Client: The surface in question is a strand-rich face of a nuclear transport factor 2 family protein from Balneolaceae, together with some neighbouring loop residues. A 92-residue minibinder covers it. These are the two chains.

Target sequence: MKIFNTAILLLLFSSTTVFAQNSDKTMTNDQEAFVQVLDDFKSAIIDNDQEQASSLLTKDARILEGGGIETKKEYLSHHFHSDGKFLSAMDMKVISRKVKSTKSTAWVSTTSSMKGTYNDREMDLKSAELAVLVKTEDRWKISAVHWSSR

Starting binder sequence: MKEVIDNADPGDAVIVALKLAQSVVKKHGLKNVEYVFENFYFDEEDDNFLVMEYHAKATDEDGNDYEVKVTIYFYIEEGKLYYEIDIEIIKQ

A model of the two together, with the target as the first chain:
Amino acid sequence: MKIFNTAILLLLFSSTTVFAQNSDKTMTNDQEAFVQVLDDFKSAIIDNDQEQASSLLTKDARILEGGGIETKKEYLSHHFHSDGKFLSAMDMKVISRKVKSTKSTAWVSTTSSMKGTYNDREMDLKSAELAVLVKTEDRWKISAVHWSSR
Amino acid sequence: MKEVIDNADPGDAVIVALKLAQSVVKKHGLKNVEYVFENFYFDEEDDNFLVMEYHAKATDEDGNDYEVKVTIYFYIEEGKLYYEIDIEIIKQ
């Protein structure tokens, strides 16, 4: 219990510290919000929490991977569960995260490493993520996310 | 920059980028397209430019193998998006 909670807290502090060093001061609070939404979305996938994941996506959100496009409903009913199992087996580390935003839109590019064992296979992958977030009613939500790994 | 994405959900630009990449490969007479990986990064000199790279393998009607790289440059601005496409096709 304590170890799990401590691990979550350390990840949040690490991400915040890196961005705080590189952020424009006028965008610092919004950048923390973007990162928090993306981190919460990943945690929802890992925890198989469909309600939380759904709350972080816009109504018309799209999930893109491997040349395919899924609606919010399709993703949550299809790949969401298998993604959660896969990610639970990975040690993910952010290599780079870059943000470009306006008052109402954010574009976040994240490169990560993923290492672990899944289905008795050793995995050592690089993940590319492009996330688009929009601000609606004072909340940031994911409008599109595009994943690739190799 | 060729076209503008007006009044669209900003997330639609990502969908447009993928569809453009697919359309371009088809227009060059290539088949059996397999996307190998995709990459997304902001331009080092001007971070108002988002670069989306699509790397694929494909074949022509004679069975020759090709590597295809479709690069889409987005210029990000409040309320509008502009894009331009570059294609590299390399016979293997």

What does the binder meet there?

Consultant: A greasy patch ringed by charge. The target's L64, I69, W107, L130, V134 and A144 offer nonpolar area, while R62, K98, K100 and R150 bring positive charge. The binder's helix 1 lies over L64, W107 and A144, and its strands cover W107, L130, H146 and R150. The structures are computational models, and the effect of every mutation was likewise determined computationally, from scores of the modelled interface, not by experiment.

Client: Start with I90L, in the binder's strand 4. I90 has no steady contact with the target. What does the mutation do?

Consultant: I90L is expected to enhance affinity, so it joins the running best. L90 doesn't touch the target either, and the binder's A13 even loses its packing on the target's W107. The contacts don't explain the gain.

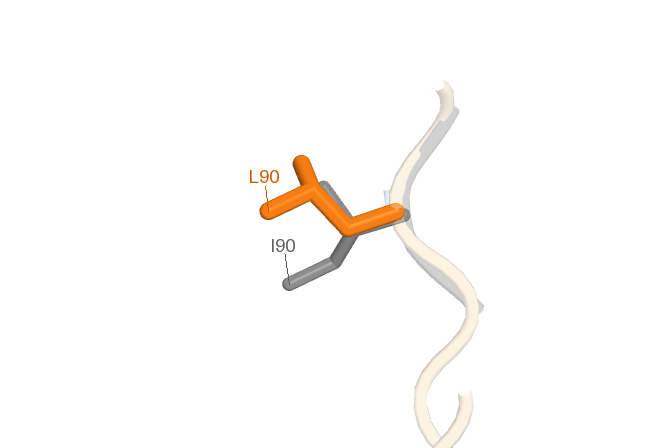
I90L in the binder, with the old side chain in gray and the new one in orange; no target residue, which would be blue, is close enough to be drawn. These views use one predicted model apiece and draw its polar contacts as dashes; the text counts only contacts that most of the models share.

Client: Next is M52W, in strand 2. M52 packs on the target's L130. Does a large aromatic ring suit that spot?

Consultant: The variant is expected to reduce affinity greatly, and the running best keeps M52. The model doesn't settle on a reliable placement for W52, so its contacts can't be read. Tryptophan is much bulkier than methionine, and lack of room is a likely cause.

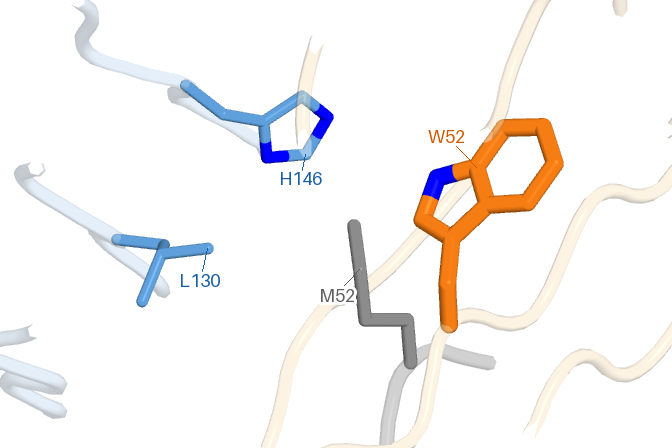
M52W in the binder, near L130 and H146 of the target.

Client: Now a pair, V4S with P10L. V4 sits in a loop without steady target contact; P10, in helix 1, packs on the target's T105 and V134. How does the pair fare?

Consultant: Badly: a large loss of affinity is expected, and neither mutation is kept. L10 still packs on T105 but no longer on V134. Nearby, D9 loses its hydrogen bond to S143, V14 its packing on A144, and L18 its packing on L64, while F40 gains contact with S148. The losses around helix 1 probably matter, but the pair doesn't show which mutation is responsible.

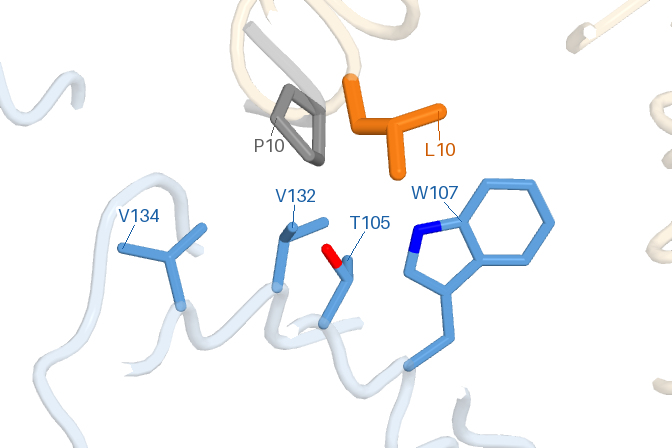
P10L in the binder, near T105, W107, V132 and V134 of the target.

Client: E88K reverses a charge in strand 4, where E88 has no steady contact with the target. Does that matter?

Consultant: Hardly. Affinity is expected to stay about the same, and the running best is unchanged. K88 makes no steady contact either, which probably explains why the charge counts for so little.

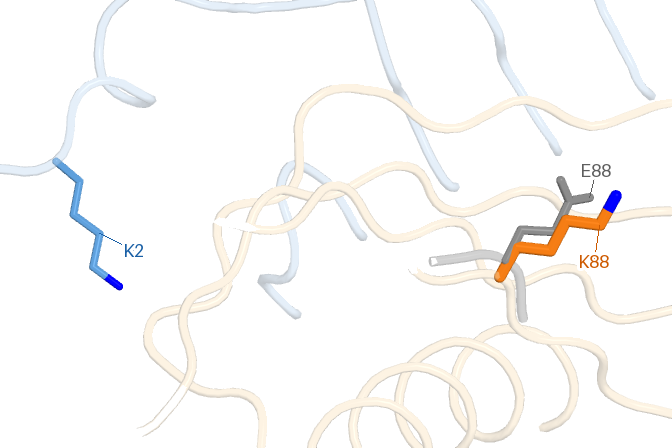
E88K in the binder, with K2 of the target nearby.

Client: Another pair: L18A and V24I, both in helix 1. L18 packs on the target's L64, G67 and I69, whereas V24 has no steady contact. What follows?

Consultant: The variant is expected to reduce affinity, so L18 and V24 stay. A18 has only faint contact with L64 and I69, and I24 still has none. Elsewhere the changes are mixed: A13 packs on W107 and E38 hydrogen-bonds to H146, but E38 loses its bond to S148 and E78 its bond to T102. Alanine's smaller nonpolar surface is a plausible reason, though V24I wasn't separated from it.

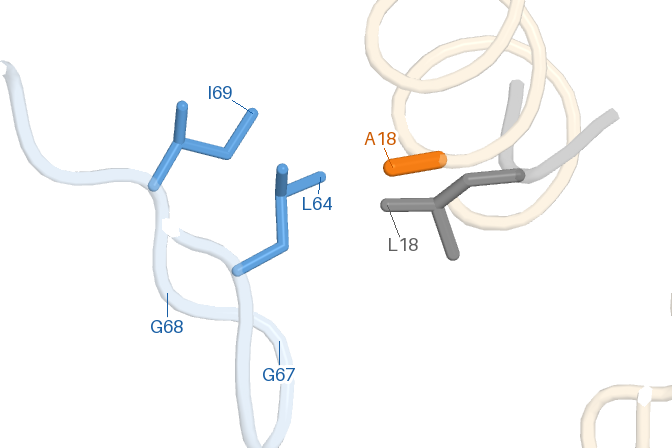
L18A in the binder, near L64, G67, G68 and I69 of the target.

Client: Y35F removes a single hydroxyl in strand 1. Y35 packs on the target's G67. Is the hydroxyl missed?

Consultant: Apparently not. Y35F is expected to enhance affinity and is carried forward with I90L. F35 keeps the packing on G67. A13 now packs on W107, and E38 gains a hydrogen bond to H146 while losing the one to S148. The old hydroxyl had no steady hydrogen bond to the target, so a less polar ring may simply suit this contact better.

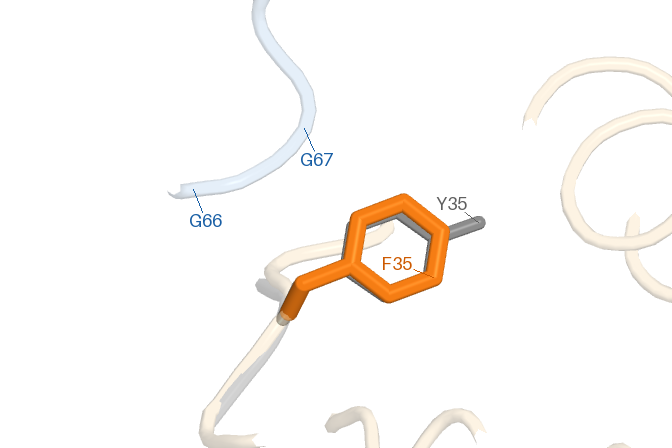
Y35F in the binder, near G66 and G67 of the target.

Client: G11A adds one methyl group in helix 1. G11 only grazes the target's V132, S143 and A144. Is there space for more?

Consultant: The prediction suggests not: affinity is expected to fall, and G11 stays. A11 brushes T105, V132, V134, S143 and A144, but the whole pose shifts. D9 loses its hydrogen bond to S143, P10 its packing on V134, and I15 its packing on L64. The added bulk probably crowds a close approach.

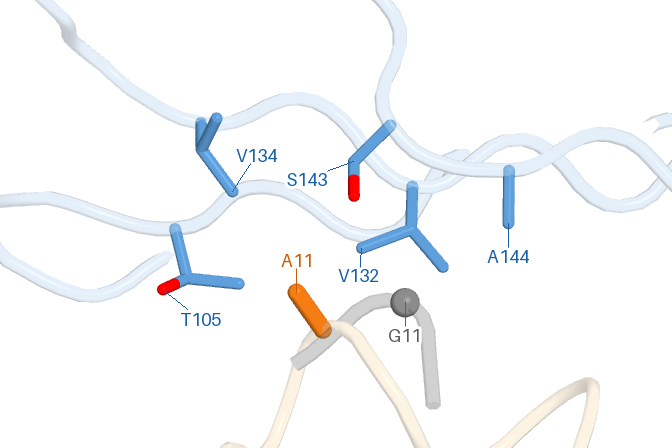
G11A in the binder, near T105, V132, V134, S143 and A144 of the target.

Client: Then I15M together with N48H. I15, in helix 1, packs on the target's R62 and L64; N48, in a loop, hydrogen-bonds to K100. What becomes of them?

Consultant: This variant is expected to reduce affinity greatly, and both mutations are dropped. M15 packs on R62, L64 and now I69, so contact there isn't lost. H48, however, only grazes K100. D9 also loses its bond to S143, and L81 its packing on W107. The lost hydrogen bond to K100 may contribute, but the two mutations can't be told apart.

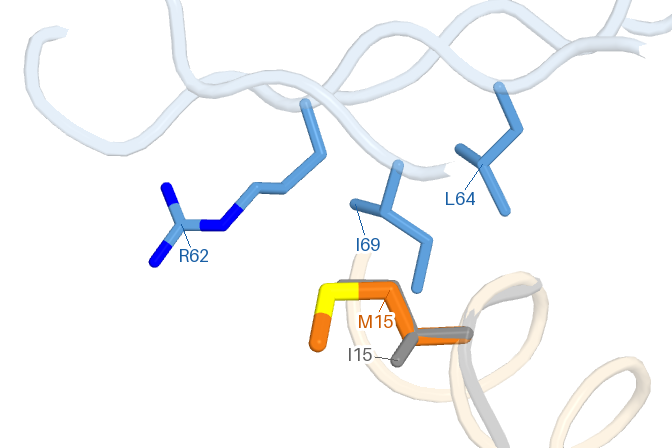
I15M in the binder, near R62, L64 and I69 of the target.

Client: F37V trades an aromatic ring for a small branched side chain in strand 1. F37 packs on the target's R150. Does valine do the same job?

Consultant: It doesn't seem to. A large drop in affinity is expected, and F37 remains. V37 still packs on R150, yet the pose shifts and A13 loses W107. Valine is smaller and lacks the aromatic face that can sit well against a positive arginine, which is a likely reason.

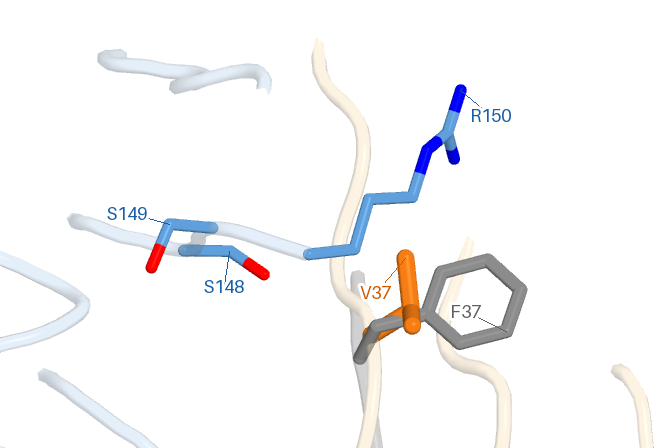
F37V in the binder, near S148, S149 and R150 of the target.

Client: I89K puts a charge in strand 4, at a position with no steady target contact. Any effect?

Consultant: No real change in affinity is expected, and I89 stays in the running best. K89 doesn't reach the target steadily either, so the swap probably has little to act on.

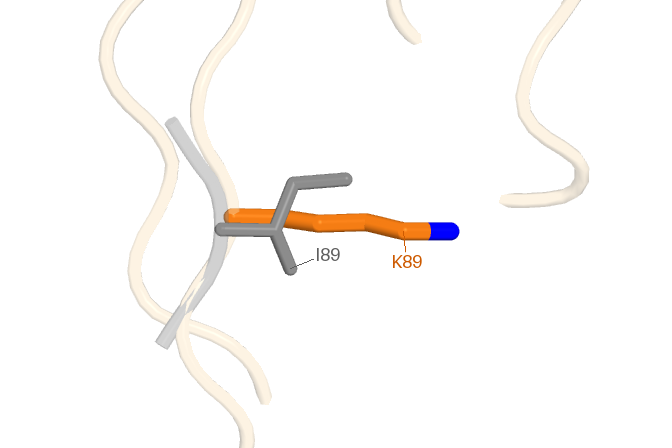
I89K in the binder, with no target residue close enough to be drawn.

Client: And K91E, in the same strand? K91 has no steady contact with the target.

Consultant: Again, predicted affinity is about the same, and K91 is retained. E91 makes no steady contact, so even a full charge reversal seems to go unnoticed here.

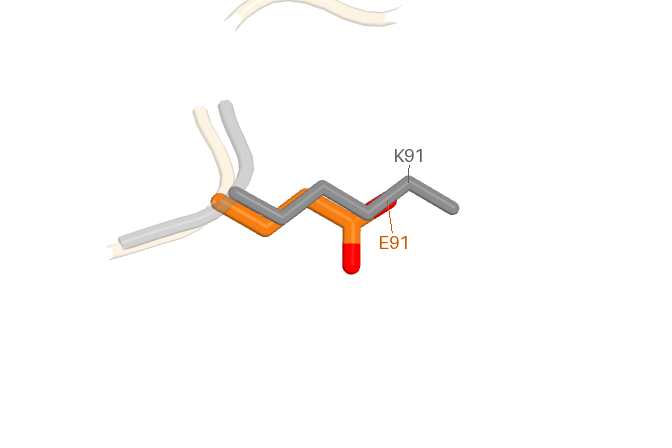
K91E in the binder, with no target residue close enough to be drawn.

Client: Now N39E in strand 1 with E84D in strand 4. Neither N39 nor E84 has a steady contact with the target. What changes?

Consultant: The pair is expected to enhance affinity, and both mutations enter the running best beside I90L and Y35F. E39 forms a salt bridge with the target's R150, and the backbone of G11 gains a hydrogen bond to S143. D84 still touches nothing on the target. Opposite charges meeting at R150 offer a likely reason, although the two mutations weren't tried separately.

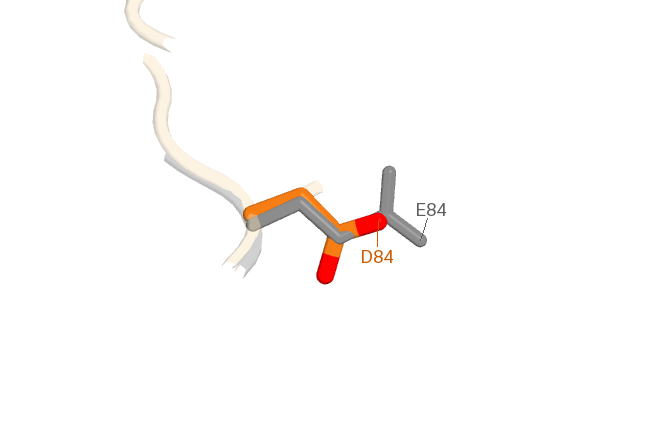
E84D in the binder, with no target residue close enough to be drawn.

Client: G11A returns, this time with D86E in strand 4. G11 now has that backbone hydrogen bond to the target's S143; D86 has no steady contact. Does the new background change the answer?

Consultant: No. The variant is expected to reduce affinity, and G11 and D86 stay. A11 packs on S143, but the backbone bond is gone. D9 loses its bond to S143, I15 its packing on L64, and I76 its packing on K100. D47 gains a salt bridge with K100, which evidently doesn't compensate. E86 touches nothing steadily, and G11A alone was also unfavourable, so the extra methyl is the likelier culprit.

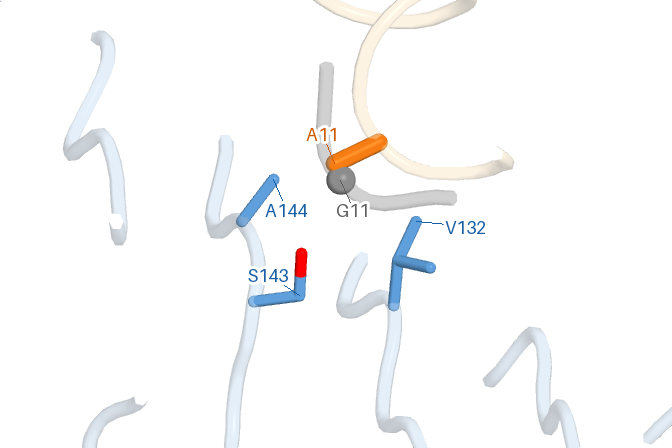
G11A in the binder, near V132, S143 and A144 of the target.

Client: I89K can be asked again too, now that E39 is in place. I89 still has no steady contact with the target. Same question: what happens?

Consultant: Affinity is expected to stay about the same, and I89 is kept. K89 remains out of steady contact. E78 loses its hydrogen bond to the backbone of the target's K103, without a clear predicted cost.

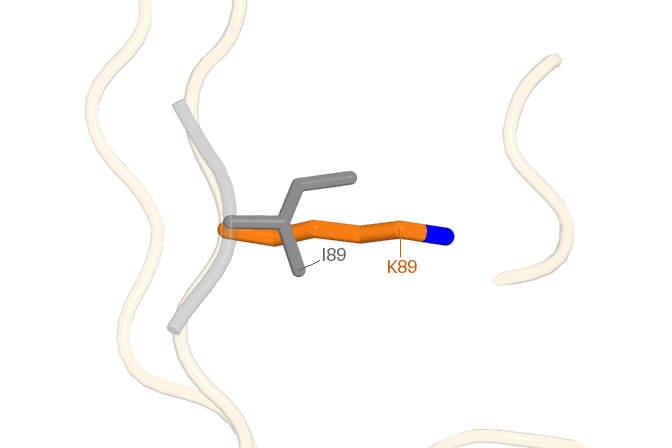
I89K in the binder carrying E39, with no target residue close enough to be drawn.

Client: Y41L, in strand 1, replaces a polar aromatic side chain with a greasy one. Y41 only skims the target's S109. Is it dispensable?

Consultant: The prediction says otherwise: Y41L is expected to reduce affinity, and Y41 stays. L41 loses even the faint touch on S109, and the pose shifts. F42 gains packing on L130 and Y54 on H146, but I15 loses L64, N48 its hydrogen bond to K100, and I76 its packing on K100. Leucine lacks tyrosine's ring and hydroxyl, though which of these matters is unclear.

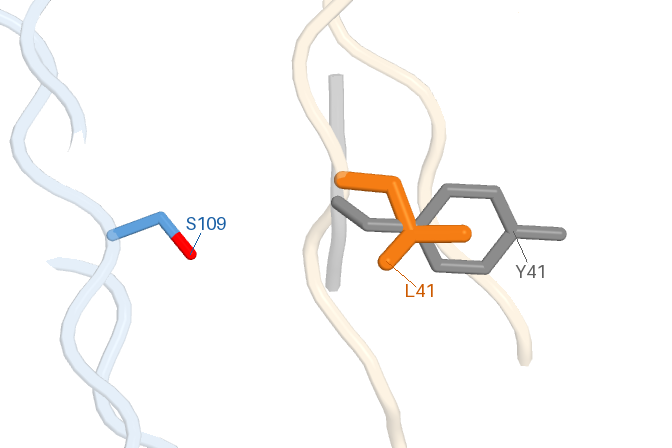
Y41L in the binder, near S109 of the target.

Client: Where does that leave the design?

Consultant: The overall best is the starting binder with I90L, Y35F, N39E and E84D. Its predicted affinity is far better than the start's, and its modelled interface is confident.

Final binder sequence: MKEVIDNADPGDAVIVALKLAQSVVKKHGLKNVEFVFEEFYFDEEDDNFLVMEYHAKATDEDGNDYEVKVTIYFYIEEGKLYYDIDIEILKQ

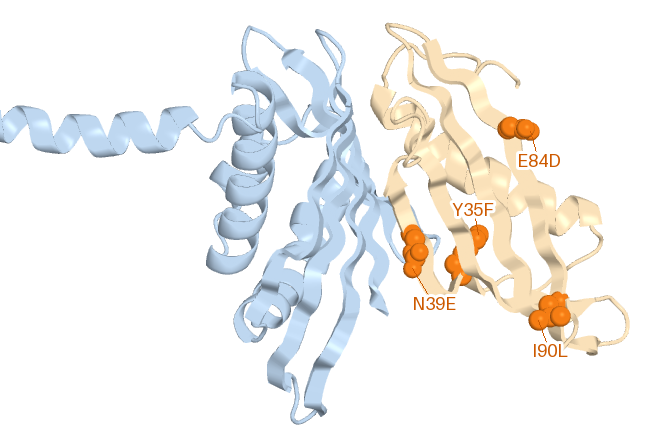
The whole final complex, with the target in pale blue, the binder in pale orange and the side chains that differ from the start as orange spheres.

Client: What, then, does this target want from a binder?

Consultant: The predictions favor nonpolar side chains of fitting size over the greasy patch. In helix 1, V14, I15 and L18 cover L64; in the strands, L50 and M52 meet L130, and F42 and L50 meet W107. Tryptophan at 52 looks too much, and alanine at 18 probably too little. Position 11 favors glycine, since alanine fares worse in both backgrounds.

Along strand 1, phenylalanine is favored over tyrosine at 35 against G67, and over valine at 37 against R150. Tyrosine is favored over leucine at 41, despite its faint contact. An acidic side chain at 39 is promising because it can pair with R150, though its benefit was seen only alongside E84D.

Polar links deserve care as well: D9 to S143, E38 to H146 and S148, N48 to K100, and E78 to T102. P10 and N48 look worth keeping, but their replacements were tested only in pairs. Positions 88, 89 and 91 tolerate a change of charge, so they offer freedom rather than predicted affinity. I90L is a reminder that a mutation can help without touching the target, for reasons the contacts don't reveal.